# An antibody Fv against an actinomycete SIS domain

The surface we are looking at belongs to an SIS domain-containing protein from Actinomycetes. It is a patch of short strands flanked by helices and loops, where hydrophobic side chains lie among several glutamates.

Target sequence: MTAEQTTFLGTGWTIGLAHEAALKNREASQSWTESYPAMDYRHGPIAIAAPNRVVWAFGPLPEGLAEQIETTGAGAVEPAIDPLASLVLAQRVALERALARGLDPDHPRSLTRSVIL

Starting antibody Fv: VH: EVQLQESGPSLVKPSQTLSLTCSVTGDSVSKFHWSWIRKFPGNKLEYMGYIDKGGSTYYHPSLKSRISITRDTSKNQYYLQLNSVTTEDTATYYCARYNGRYWGQGTSVTVSS VL: DIVLTQSPATLSVTPGDSVSLSCRASQSVSVFLHWYQQKSHESPRLLIKYAWSRLSGIPSRFSGSGSGTDFTLSINSVETEDFGMYFCQQVHTDNRTFGGGTKLEIK

Folding the sequences together gives this model.
Amino acid sequence: MTAEQTTFLGTGWTIGLAHEAALKNREASQSWTESYPAMDYRHGPIAIAAPNRVVWAFGPLPEGLAEQIETTGAGAVEPAIDPLASLVLAQRVALERALARGLDPDHPRSLTRSVIL
Amino acid sequence: EVQLQESGPSLVKPSQTLSLTCSVTGDSVSKFHWSWIRKFPGNKLEYMGYIDKGGSTYYHPSLKSRISITRDTSKNQYYLQLNSVTTEDTATYYCARYNGRYWGQGTSVTVSS
Amino acid sequence: DIVLTQSPATLSVTPGDSVSLSCRASQSVSVFLHWYQQKSHESPRLLIKYAWSRLSGIPSRFSGSGSGTDFTLSINSVETEDFGMYFCQQVHTDNRTFGGGTKLEIK
Repeated sequence: MTAEQTTFLGTGWTIGLAHEAALKNREASQSWTESYPAMDYRHGPIAIAAPNRVVWAFGPLPEGLAEQIETTGAGAVEPAIDPLASLVLAQRVALERALARGLDPDHPRSLTRSVIL
Repeated sequence: EVQLQESGPSLVKPSQTLSLTCSVTGDSVSKFHWSWIRKFPGNKLEYMGYIDKGGSTYYHPSLKSRISITRDTSKNQYYLQLNSVTTEDTATYYCARYNGRYWGQGTSVTVSS
Repeated sequence: DIVLTQSPATLSVTPGDSVSLSCRASQSVSVFLHWYQQKSHESPRLLIKYAWSRLSGIPSRFSGSGSGTDFTLSINSVETEDFGMYFCQQVHTDNRTFGGGTKLEIK
């Protein structure tokens, strides 16, 4: 299996969430991650999107971007939940990915039992 | 509006080749990735494979020796060939866009003597 | 290959009930799981992509949850048009395997 690639996108205040998610996924699972403002993504960074790669959005994507991502074969993950809860979900995915790869992440960050919306 | 429609024979004899066509309107076959899926009697779905927008294919390992997915971008169509069919290939066959958003109506194919 | 086990196989309910449908993967598929509805004589309809993301036009009574190996599709206050088959599909690998389905039927 080739290394998985995930790009995190945010708009306005959620841009910080995208950067945090990219950092934590890289740290926890040794994944290839990037993060961008969603408005910047289609102007170049989208070139790395491909089948079996993921674009994770914190909040709604700009009009037309989800369809543009689809033409690359990448999956556009747009959880219909609060952006802070979406960040916690991305952290759980990173932890699960690390465990599946046999990695021993330093004491995984504790996720609260109240993450579920 | 994107629409997909399957066409082809409803009855095929064992050992023959099943050939199906998916006609796409409202979108270009060359811009997206396209799948074939089948549903067996008993409501079991099987993902058969896809052709990507560049023309490269993926096939499910159980079918790899006898499946072919091709396309004709000038006709805006893509195709399924399944060689050496048996009664176990009796199913409803669907064409669909890779992301699962758009499906044809399905075509019922019976493999019988 | 990844096996998806859906349970229950059949779920008999009265309109207005709330239900949960289970999909369990034989190994982790992260969030790469889709949910489909298929009514009699219709093609599959994508409801939820990537475990959590409801498609535009899908009623808000449908929601998805889970990650890794355990996934749930929830329907709050089932409507008469909701009866039919429900399938999960993993899209973590190119095999893009479907589950065996859950039939939601009127009691």

The structures and binding effects here all came from computation, and none is an experimental finding. Numbering is sequential along each chain rather than by an antibody scheme, and residues without a heavy-chain or light-chain label are the target's. Each mutant was built on and compared with the baseline, the best design up to that point.

## The light chain along the G75–V77 strand

Predicted binding after light-chain S30K/Y50P was sharply reduced. The serine had grazed target V93, E96 and R97, and the tyrosine had lain across G75, A76 and V77. The mutant had no reliable pose. Proline may have distorted the loop, but the two edits could not be separated.

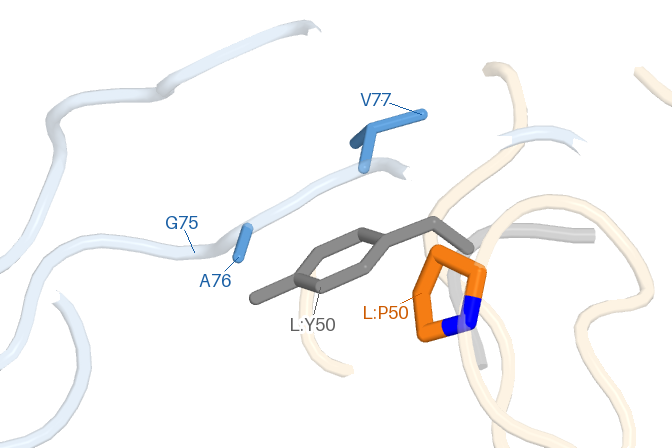
Light-chain Y50P beside target G75, A76 and V77, with the old side chain gray, the new one orange and target residues blue. In every panel, a dashed line is a polar contact in that particular model; the text follows the consensus of the predictions, so the two can differ.

The modelled effect of light-chain Y50E on binding was roughly neutral. Glutamate gave up G75 but still rested on A76 and V77, so an aromatic ring seemed dispensable here. Elsewhere, target E67 gained packing from heavy-chain F32 and a like-charged neighbour in heavy-chain D27. We kept the starting baseline.

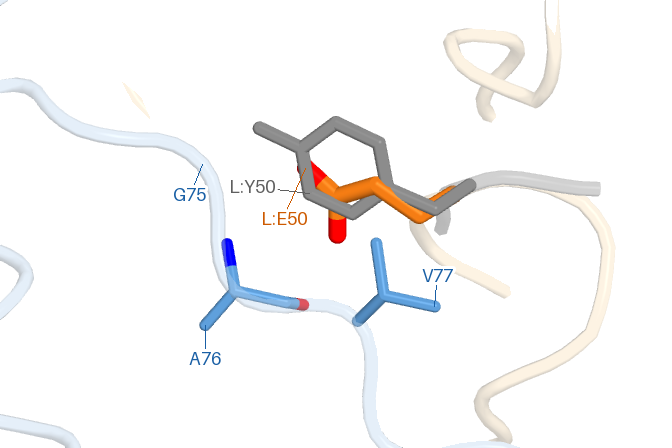
Light-chain Y50E with target G75, A76 and V77.

## The heavy chain around E70

When we introduced heavy-chain N99W with light-chain D94T, we saw steady predicted binding. Tryptophan traded asparagine's hydrogen bond to target E70 for one to the A74 backbone, and its ring covered E70 and G73 through G75. Threonine lost aspartate's faint touch on N52. Gains and losses perhaps cancelled, and neither edit was retained.

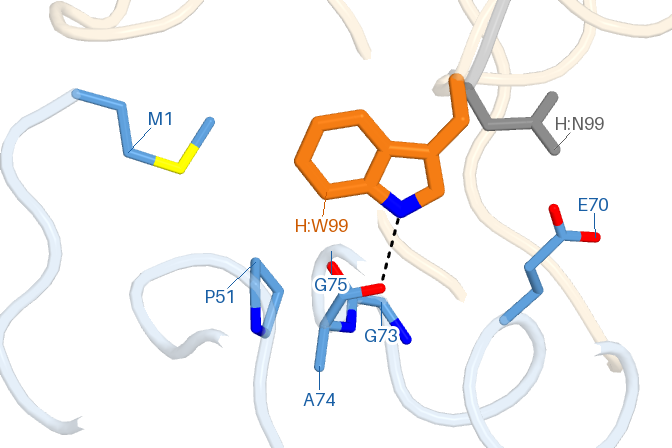
Heavy-chain N99W with target P51, E70 and G73 through G75.

Computed binding after heavy-chain R97K was essentially unchanged. The shorter lysine lost arginine's salt bridge to target E70, and heavy-chain bonds to the T71 and G73 backbone also went. However, heavy-chain R101 and light-chain K49 both paired with E70, suggesting that its positive partner could come from several places. The baseline stood.

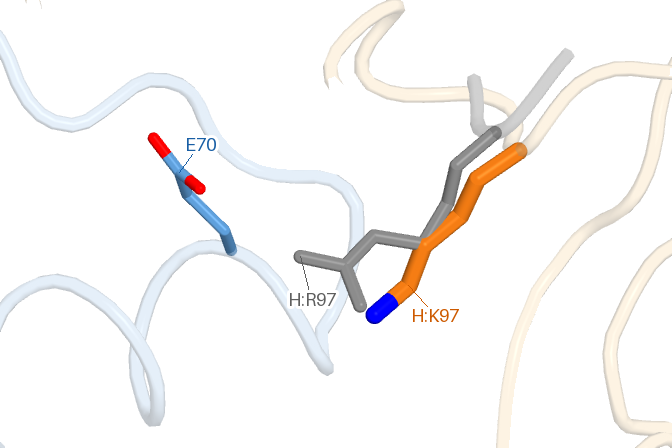
Heavy-chain R97K with target E70.

For heavy-chain F32V with light-chain S30K/K49R, the predicted effect was strongly unfavorable. The phenylalanine had packed against target E70 and T71, and light-chain K49 had paired with E78. No dependable pose remained. Light-chain S30K had now appeared in two large losses, perhaps because lysine sat poorly near R97, but it was never tested alone.

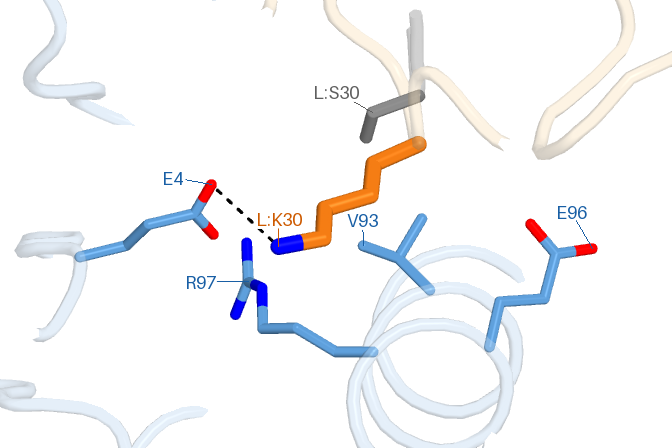
Light-chain S30K with target V93, E96 and R97.

With heavy-chain Y98H and light-chain S53D, modelled binding held steady. Histidine, like the tyrosine before it, only brushed target P51 and G73, while aspartate lost serine's hydrogen bond to the E78 backbone. Light-chain K49 left E78 for the A76 backbone, and heavy-chain H33 gained contacts as heavy-chain N99 let go of E70. We did not keep this reshuffle.

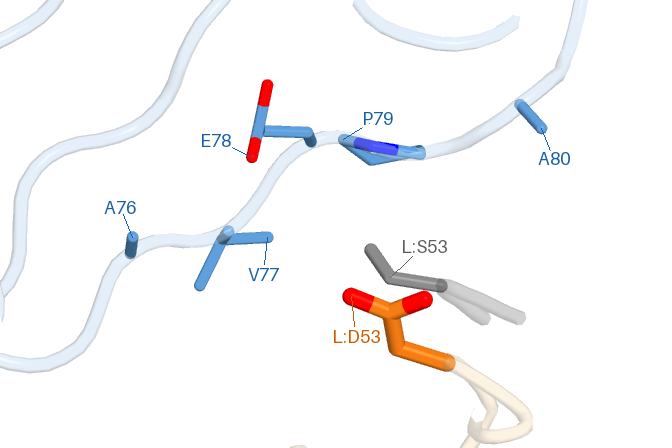
Light-chain S53D with target A76 through A80.

## The hydrophobic patch and its rim

Binding after light-chain W52A was predicted to be reduced. Tryptophan had covered target P79, I81 and L89, a nonpolar surface that alanine's methyl group could hardly span. The pose became uncertain, and because this edit came alone, we could infer that the large ring mattered.

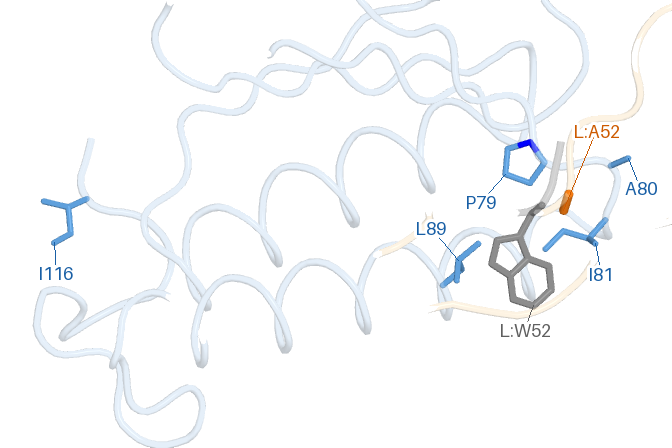
Light-chain W52A with target P79, A80, I81 and L89.

The computed effect of light-chain V31D/K49R/Y50S was heavily unfavorable. The original residues had met target W56, E78 and the G75–V77 strand, respectively, and the mutant could not be placed with confidence. Putting a charge against W56 was a plausible cost, though no edit was isolated.

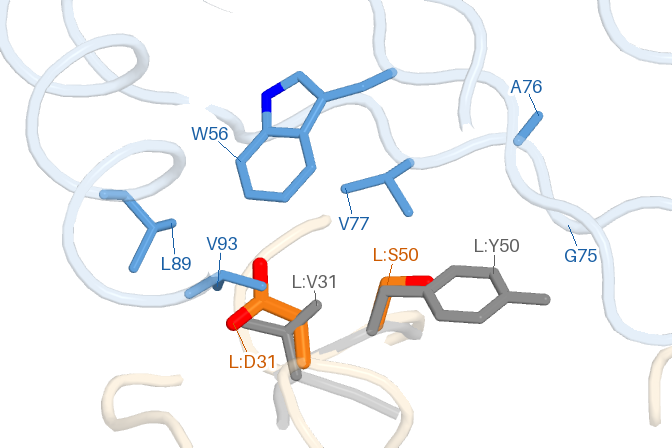
Light-chain Y50S and V31D, laid onto the baseline pose, with target W56, G75 through V77, L89 and V93.

On introducing heavy-chain R97Q with light-chain F32I/Y50R, we saw much looser predicted binding. The edits removed a charge that had paired with target E70, a ring on V54 and another ring on G75 through V77. With no trustworthy pose, we could not apportion the loss.

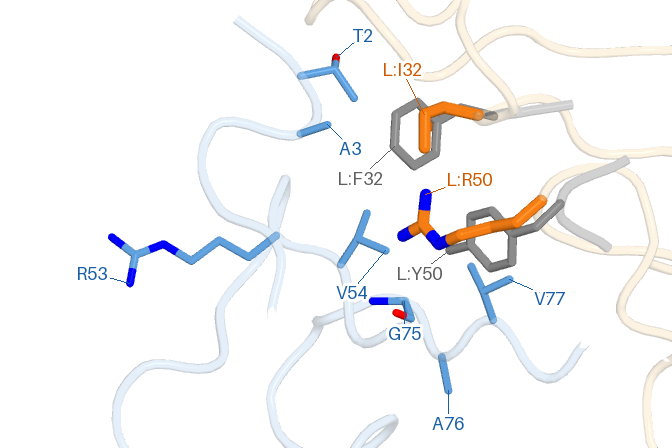
Light-chain Y50R and F32I with target R53, V54 and G75 through V77.

Modelled binding after heavy-chain K53F with light-chain S53Q fell steeply. The lysine had packed on target T71 and bonded to its backbone, and the serine had bonded to the E78 backbone. Phenylalanine's side chain cannot donate such a bond, which offered one possible explanation, but the mutant's pose was unresolved.

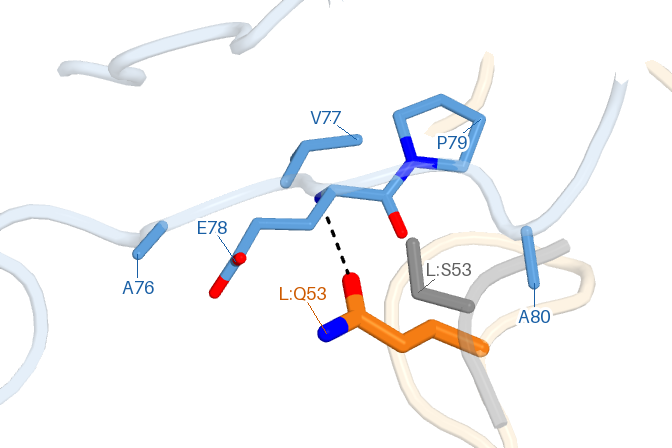
Light-chain S53Q with target A76 through A80.

The predicted effect of heavy-chain F32H with light-chain V31I was favorable. Histidine kept target T71 but released E70, while the larger isoleucine shifted from W56 to V54 and V93. Light-chain W52 picked up W56 and V93 and left I81. A better hydrophobic fit may have helped, although some contacts were lost elsewhere and neither edit could claim the credit. This mutant became the baseline.

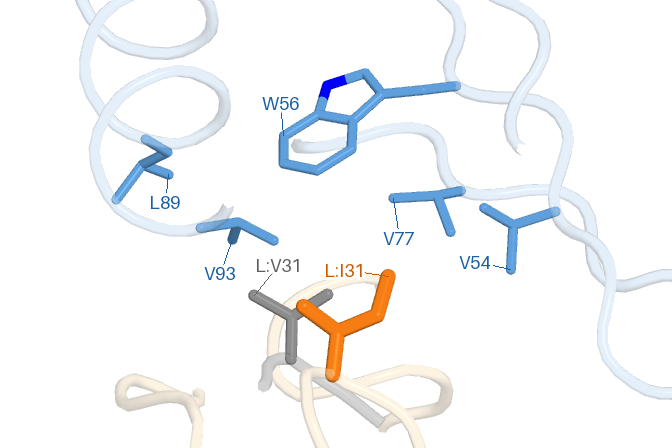
Light-chain V31I with target V54, W56, V77, L89 and V93.

## The backbone at N52 and E78

When we added light-chain F32Q, we saw tighter computed binding. In this baseline, phenylalanine had packed against target N52 and V54. Glutamine kept the V54 contact and hydrogen-bonded to the N52 backbone, so its amide seemed a better match for this partly polar spot. We carried it forward.

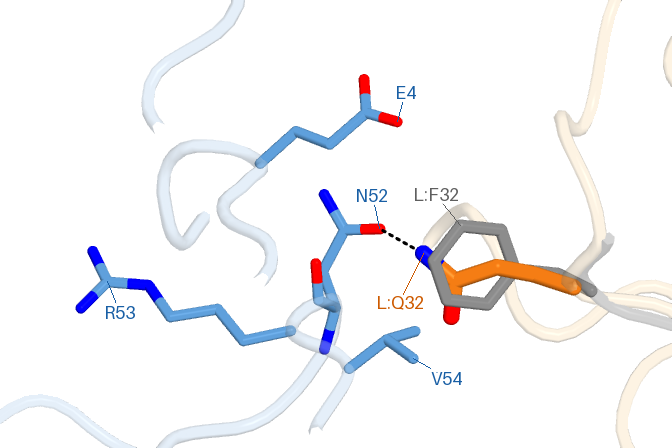
Light-chain F32Q with target N52, R53 and V54.

Predicted binding after light-chain S53Q, this time alone, was improved. Serine by now scarcely reached target E78, whereas the longer glutamine packed on V77 and E78 and bonded to the E78 backbone. That cast suspicion on heavy-chain K53F for the earlier loss, though the background had since changed. The glutamine joined the baseline.

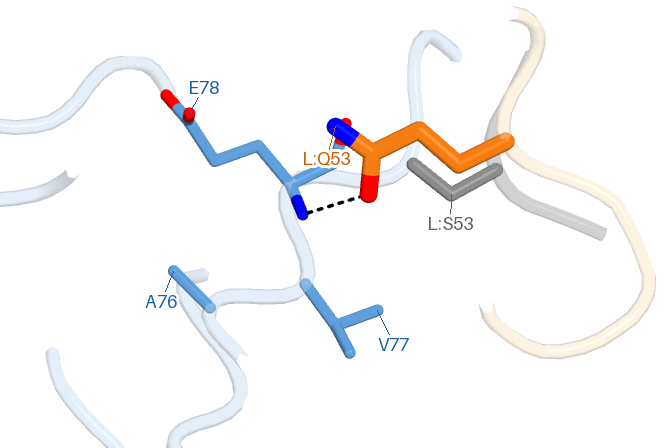
Light-chain S53Q with target A76, V77 and E78.

## The heavy chain at P51, T72 and G73

The modelled effect of heavy-chain Y98F was negligible. Phenylalanine kept tyrosine's packing on target G73 and added P51, which heavy-chain H33 also reached. The hydroxyl apparently contributed little, and the extra packing brought no clear benefit, so tyrosine stayed.

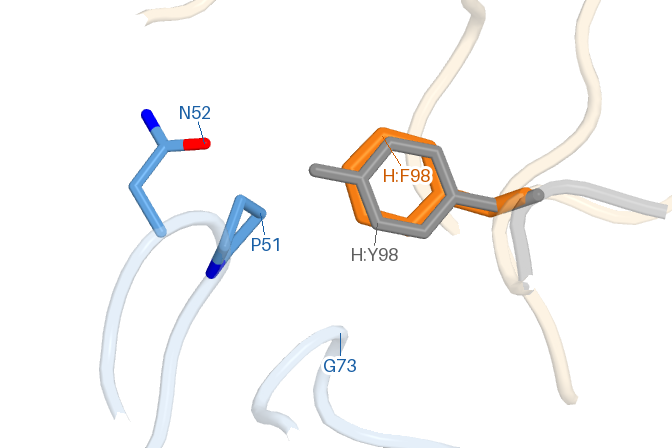
Heavy-chain Y98F with target P51, N52 and G73.

With heavy-chain H33Y and light-chain K49R/D94N, we saw tighter predicted binding. Tyrosine preserved histidine's packing and backbone bond at target T72 and extended onto P51 and G73. Arginine kept the salt bridge that lysine was by then making with E70 and added a bond to the A76 backbone. Asparagine bonded to N52, as aspartate had.

Elsewhere, heavy-chain R101 gained a salt bridge to E78, while a few contacts, including heavy-chain H32 on T71, dropped away. We carried all three edits forward without knowing their separate shares. Light-chain K49R, present in two earlier losses, was evidently acceptable in this setting.

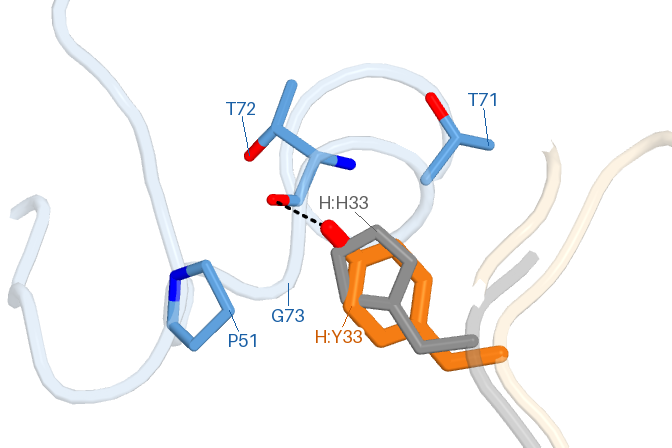
Heavy-chain H33Y with target P51, T71, T72 and G73.

Computed binding after heavy-chain Y33D was greatly reduced, and the mutant had no convincing pose. Aspartate removed the ring that had covered target P51, T72 and G73, and probably left a short, charged side chain poorly matched to this site near E70. The baseline kept its tyrosine.

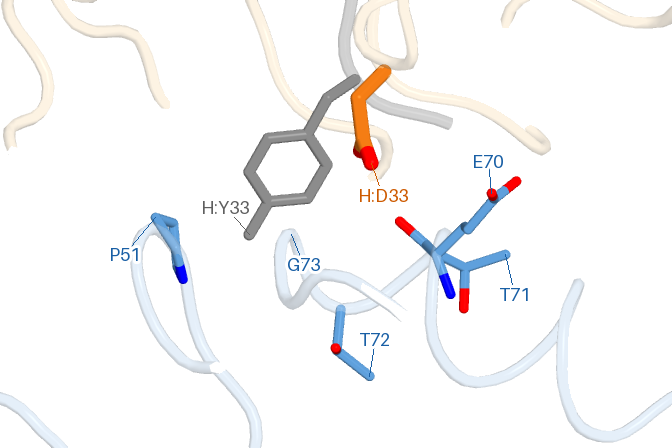
Heavy-chain Y33D, laid onto the baseline pose, with target P51 and E70 through G73.

## The whole interface

The best design carried heavy-chain F32H/H33Y and light-chain V31I/F32Q/K49R/S53Q/D94N. It was predicted to bind far better than the start, with a confidently modelled interface.

Final sequences: VH: EVQLQESGPSLVKPSQTLSLTCSVTGDSVSKHYWSWIRKFPGNKLEYMGYIDKGGSTYYHPSLKSRISITRDTSKNQYYLQLNSVTTEDTATYYCARYNGRYWGQGTSVTVSS VL: DIVLTQSPATLSVTPGDSVSLSCRASQSVSIQLHWYQQKSHESPRLLIRYAWQRLSGIPSRFSGSGSGTDFTLSINSVETEDFGMYFCQQVHTNNRTFGGGTKLEIK

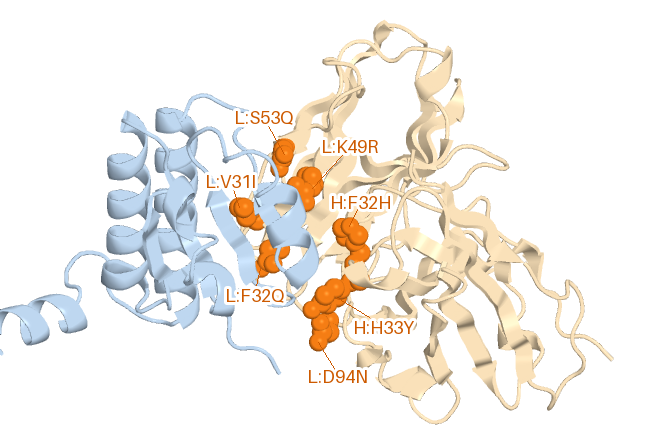
The final complex, with the target pale blue, the binder pale orange and side chains that differ from the start shown as orange spheres.

So what did this target want? The predictions favored large rings at two places: light-chain W52 over target W56, V77, A80, I81 and L89, and heavy-chain Y33 over P51, T72 and G73. Light-chain I31 supplied further nonpolar packing against W56.

Around those rings, they favored side chains that could reach exposed backbone. Light-chain Q32 bonded at target N52 and light-chain Q53 at E78, and each improved predicted binding as a single edit. Heavy-chain K53 made a similar bond at T71. Target E70 and E78 drew positive partners, with heavy-chain R97, heavy-chain R101 and light-chain R49 gathered at E70, and heavy-chain R101 also reaching E78.

The predictions left some freedom at light-chain position 50 and heavy-chain positions 98 and 99. They argued most directly against shrinking light-chain W52 or putting aspartate at heavy-chain position 33. Light-chain S30K, V31D and Y50P and heavy-chain K53F also deserved caution, though each was seen only alongside other edits.